The target is a DsrE family protein from Gammaproteobacteria: MEHNGSQRVLILVASGPSTPARCAAPFHIATLLACMDAEVTLYLTGVGTQLARREVAASLRAVEGGEPLLHFIRNAKQAGSRLLMCRQSGVQLDP

The binder is a nanobody, numbered sequentially, and the first parent sequence is: DVQLVESGGGLVQPGGSLRLSCAASESTNDKFLRAWYRQGPGEQRELVAVIFSGDNVFYADSVKGRFTISRDNAKNMVYLLMSNLRPEDTAVYYCNRQVNGPWGQGTQVTVSS

All structures and binding outcomes here are computed, not measured.

If S53L/G54Y/F58M/R97E were adopted, would it be worth keeping? No, predicted binding declines sharply. In the parent sequence, CDR2 residues Ser53 and Phe58 rest against target His71 and Leu32, while Gly54 and Arg97 only graze the target. The mutant has no reliable pose. Added bulk, a lost ring or the charge reversal could each contribute.

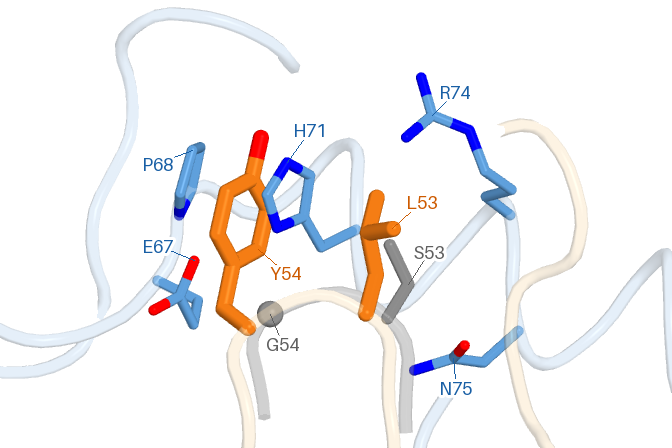
S53L/G54Y overlaid on the parent pose near target Glu67, His71 and Asn75, with old side chains gray, new ones orange and target residues blue. In every panel, a dashed line is a polar contact in that particular model; the text counts only contacts that most of the models share.

Does the F32R/F58L mutant bind more tightly than the parent sequence? No, it is predicted to bind less tightly. The binder gives up two aromatic rings, Phe32 in CDR1 against target Gln78 and Phe58 against target Leu32. No clear pose emerges, perhaps because neither replacement offers a broad, flat surface.

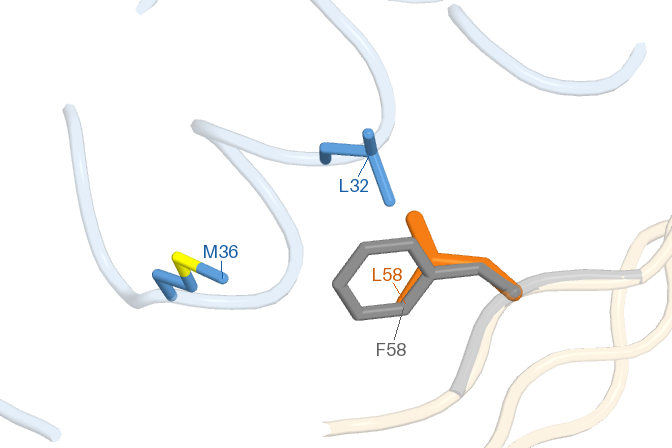
F58L overlaid on the parent pose beside target Leu32 and Met36.

Should L33S/V99I be avoided? Yes, predicted binding drops steeply. Binder Leu33 lies against target Asn75 and makes a backbone hydrogen bond to target Gln78, while Val99 in CDR3 touches target Cys35. The mutant's placement is uncertain. Serine may be too small to replace leucine, though the larger Ile99 could also matter.

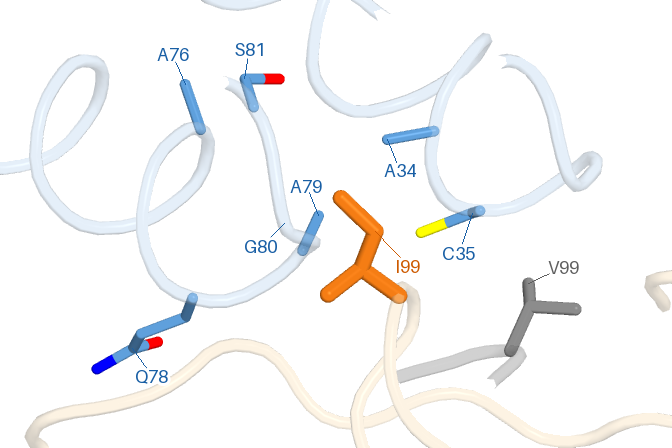
V99I overlaid on the parent pose near target Ala34, Cys35 and Ala79.

Relative to the parent sequence, is K31D/L33A/N56D/V99K a tighter or a looser binder? Looser, by prediction, and without a dependable pose. Binder Lys31 and Asn56 have no lasting contacts to lose. However, alanine trims the side chain facing target Asn75, and lysine puts a charge where valine meets target Cys35.

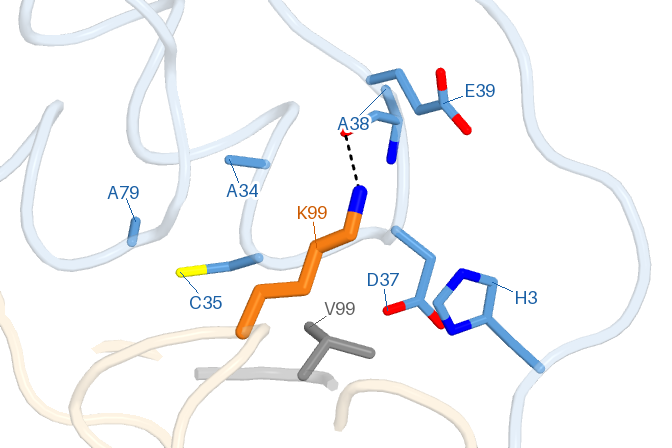
V99K near target Ala34, Cys35 and Asp37.

Does L33A/N56D/Q98N/V99K make this a weaker binder? Yes, it is predicted to be weaker, again with an unresolved pose. This mutant keeps Lys31 and shortens binder Gln98, which only brushes target Gln78. The three substitutions shared with the previous mutant are therefore the likelier cause.

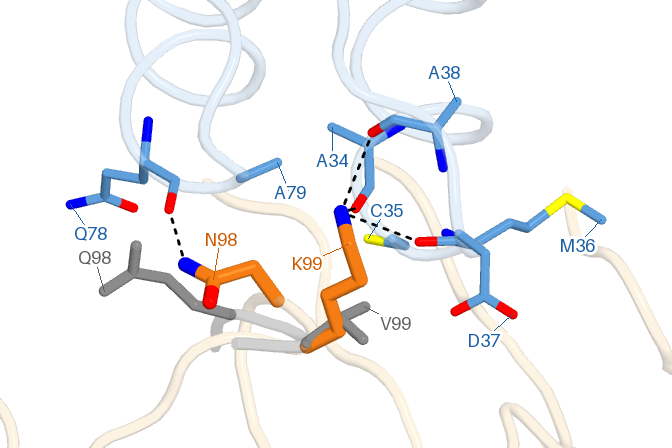
Q98N/V99K near target Cys35, Asp37 and Gln78.

Were the binder to carry F52Y/S53E, how would it fare? Likely worse than the parent sequence, with no trustworthy pose. Binder Phe52 covers target His28, Thr31 and Leu32, where an added hydroxyl may fit poorly. Glutamate, replacing the serine beside target His71, might also be repelled by target Glu67.

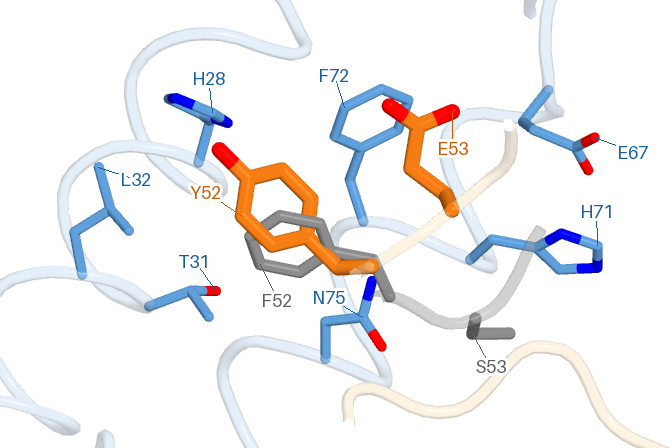
F52Y/S53E near target His28, Leu32, Glu67 and His71.

Would F32N/F58L be worth keeping? No, computed binding declines and the pose is unclear. The rings against target Gln78 and Leu32 are removed again, this time with a small, neutral amide at binder position 32. Arginine's charge is thus unlikely to be the whole explanation for the earlier loss.

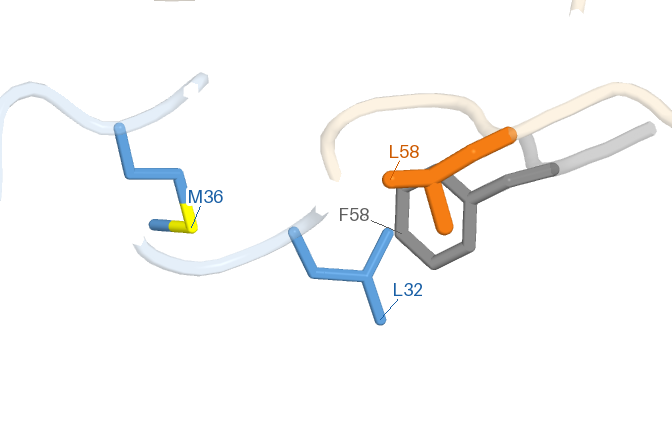
F58L beside target Leu32 and Met36.

Does F32Y/F52Y/G54D/R97H bind more tightly than the parent sequence? No, far less tightly in the prediction, which yields no firm pose. The rings facing target Gln78 and His28 remain but gain hydroxyls, and the lightly contacting Arg97 becomes histidine. Asp54 brings a negative charge near target Glu67, one plausible source of trouble.

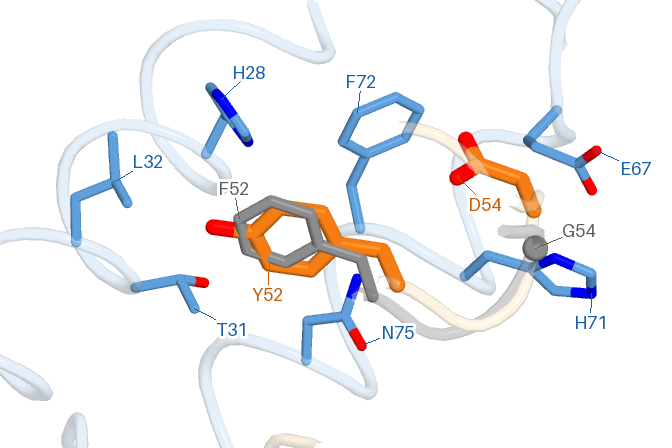
F52Y/G54D overlaid on the parent pose near target His28, Leu32 and Glu67.

Should L33R/F52Q/F58L/R97S be avoided? Yes, modelled binding drops. The binder loses both rings touching target Leu32, gains a charge beside target Asn75 and shortens the peripheral Arg97. No convincing pose results, possibly because too little nonpolar surface remains.

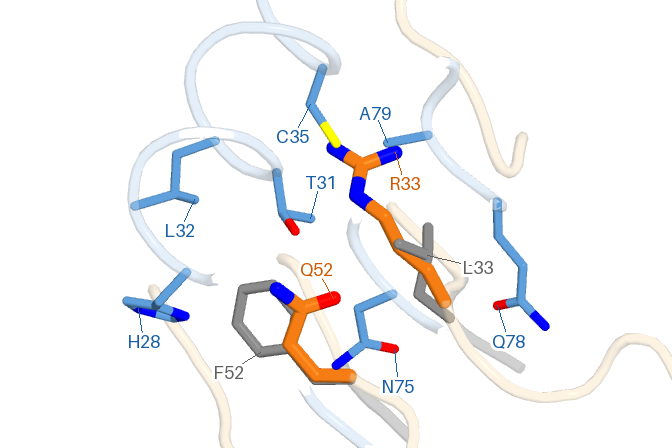
L33R/F52Q overlaid on the parent pose near target His28, Leu32 and Asn75.

Is F52V/S53T/G54P/F58A a tighter or a looser binder than the parent sequence? Much looser, as computed, with no settled pose. Valine and alanine probably cannot cover target Leu32 as the two phenylalanines do. Replacing flexible glycine with proline may also distort CDR2, just where threonine takes over from the serine touching target His71.

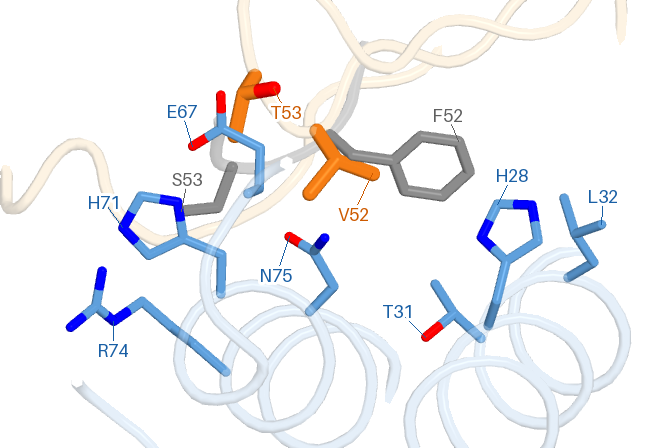
F52V/S53T overlaid on the parent pose near target His28, Leu32 and His71.

Does G54T/V99K make this a weaker binder? Not weaker, just about equivalent in the prediction. Binder Thr54 now sits against target Glu67 and Phe72, but Ser53 loses target His71. Lys99 trades valine's contact with target Cys35 for contact with target Asp37 and a hydrogen bond to the target's Ala34 backbone. Gains and losses seem to cancel, and the parent sequence stays. Lys99 appears tolerable here, which shifts suspicion for the earlier losses toward L33A or N56D.

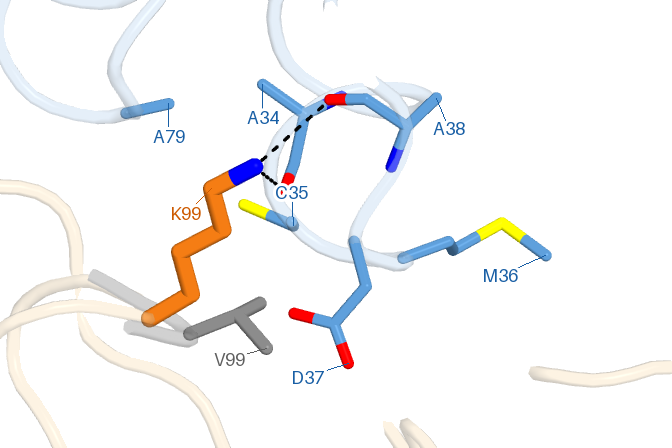
V99K near target Ala34, Cys35 and Asp37.

Were the binder to carry L33H/F52W/F58Y, how would it fare? Likely better than the parent sequence, which it replaces. Binder His33 reaches target Thr31, Asn75, Gln78 and Ala79, and the backbone hydrogen bond moves from Gln78 to Asn75. Trp52 keeps phenylalanine's three partners, Tyr58 touches target Met36 as well as Leu32, and binder Asn56 gains target His28. Rings with polar atoms may suit this partly polar surface, though no single substitution can be credited.

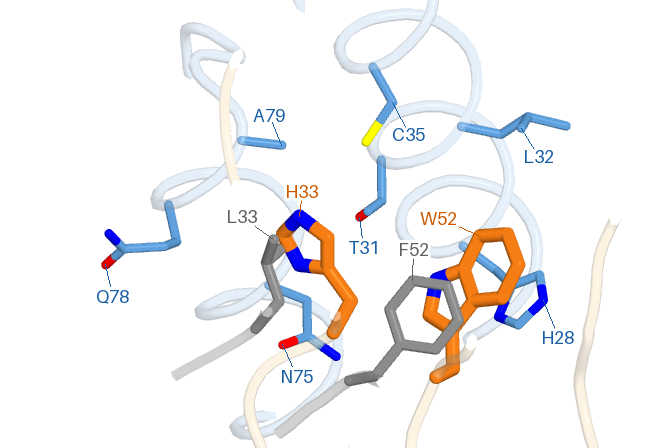
L33H/F52W near target His28, Thr31, Leu32 and Asn75.

If H33K/A35S/V50A/V99L were adopted, would it be worth keeping? No, predicted binding falls sharply and the pose becomes uncertain. A flexible, charged chain replaces the widely contacting His33. Binder Ala35, Val50 and Val99 all border target Cys35, so changing their size and polarity may spoil that fit too.

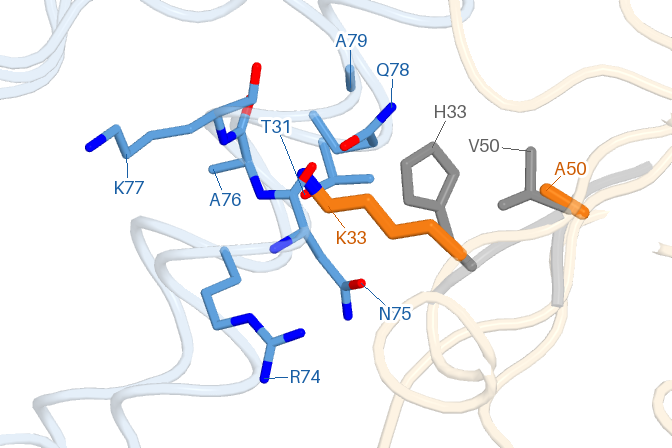
H33K/V50A overlaid on the parent pose near target Thr31, Asn75 and Gln78.

Does K31Q/F32Y/S53H/N100K bind more tightly than the parent sequence? Yes, it is predicted to, and it becomes the parent sequence. Binder Lys31's salt bridge to target Glu67 disappears, but His53 hydrogen bonds to that glutamate, giving up serine's bond to target His71. Tyr32 keeps target Arg74 and Gln78 but loses Asn75, while Gln31 and Lys100 make little or no contact. The contacts do not readily explain the gain.

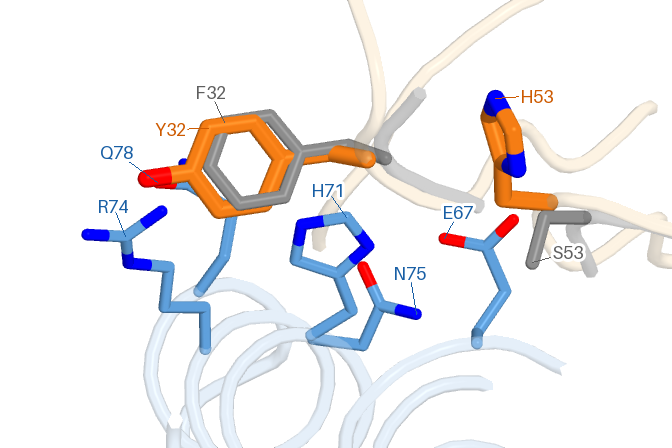
F32Y/S53H near target Glu67, His71, Arg74 and Gln78.

Should H33I/W52F/H53S/N56D be avoided? Yes, predicted binding drops. Binder Ile33 keeps target Thr31 and Asn75 but misses Gln78 and Ala79. Phe52 cannot make tryptophan's hydrogen bond to target His28, Ser53 loses histidine's bond to target Glu67, and Asp56 only skims target His28. Together, these losses suggest that the rings' polar atoms are useful.

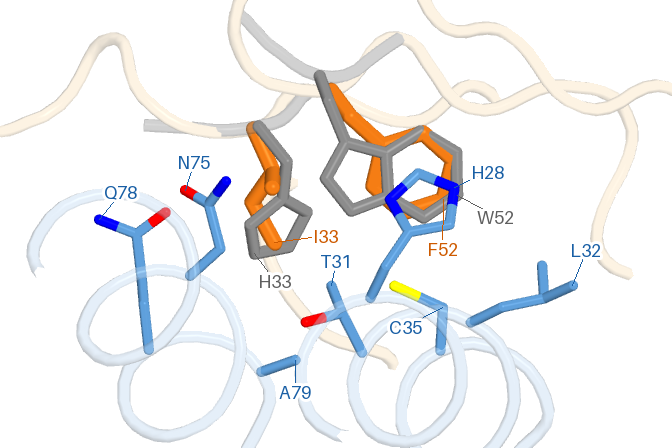
H33I/W52F near target His28, Thr31, Gln78 and Ala79.

Relative to the parent sequence, is H33S/Q98Y tighter or looser? Far looser, by prediction, with no reliable pose. Serine probably cannot span the four target residues that binder His33 touches, echoing the loss with L33S/V99I. Tyrosine may also crowd the spot where binder Gln98 meets target Ala79.

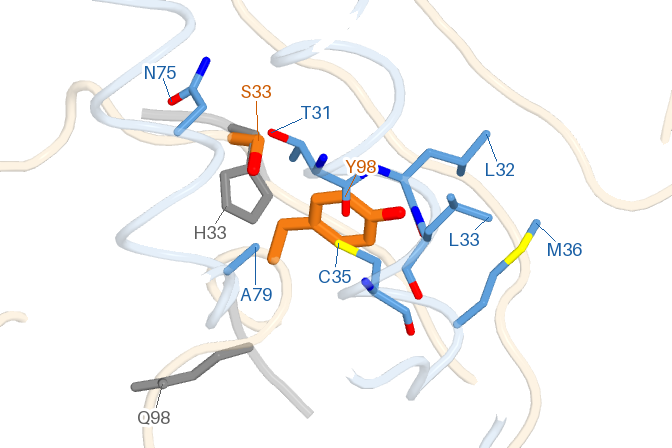
H33S/Q98Y overlaid on the parent pose near target Thr31, Asn75 and Ala79.

Does V50L/Y58H make this a weaker binder? Not weaker but stronger, the prediction says, and both substitutions are kept. The longer Leu50 reaches target Leu32 as well as Cys35. His58 stays on target Leu32, although it and framework Leu47 both lose target Met36. Binder Trp52 gains a hydrogen bond to the target's His28 backbone, and His53 gains target Phe72. CDR2 may be settling more snugly.

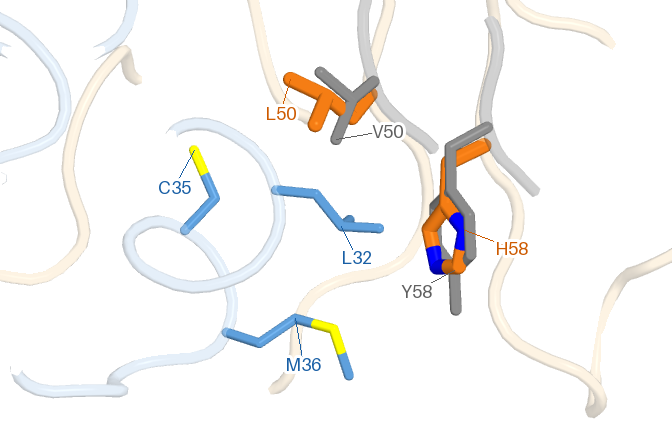
V50L/Y58H near target Leu32, Cys35 and Met36.

This mutant is the best overall, with a confidently modelled interface and far better predicted binding than the starting nanobody: DVQLVESGGGLVQPGGSLRLSCAASESTNDQYHRAWYRQGPGEQRELVALIWHGDNVHYADSVKGRFTISRDNAKNMVYLLMSNLRPEDTAVYYCNRQVKGPWGQGTQVTVSS

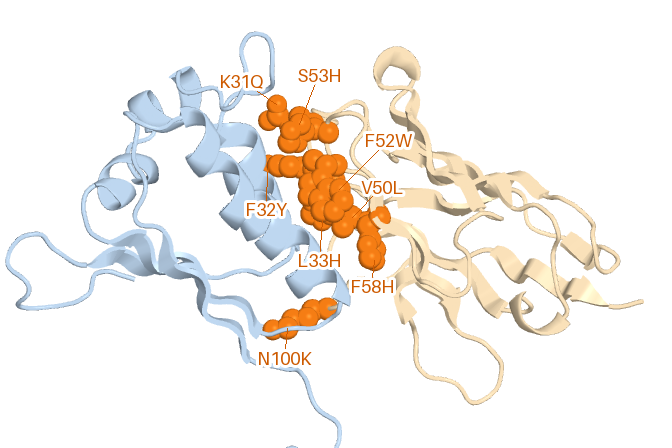
The final complex, with the target pale blue, the binder pale orange and side chains that differ from the start as orange spheres.

The predictions favor rings that can both pack and hydrogen bond against this largely helical site. Binder Trp52 covers target His28, Thr31 and Leu32 and bonds to His28. Binder His33 spans target Thr31, Asn75, Gln78 and Ala79. In the final model, binder His53 lies against target Glu67, His71 and Phe72 and bonds to Asn75.

Around this core, they favor leucine at binder position 50 against target Leu32 and Cys35, and rings at 32 and 58, facing target Arg74 and Leu32. Framework Tyr37 and Leu47 also hold target Cys35, while binder Arg97, Gln98 and Val99 meet target Gln78, Ala79 and Asp37.

They disfavor small or positively charged side chains at binder position 33, loss of the rings at 32, 52 or 58, and acidic residues at 53, 54 or 56. Because every mutant combines substitutions, these preferences are inferences from combinations.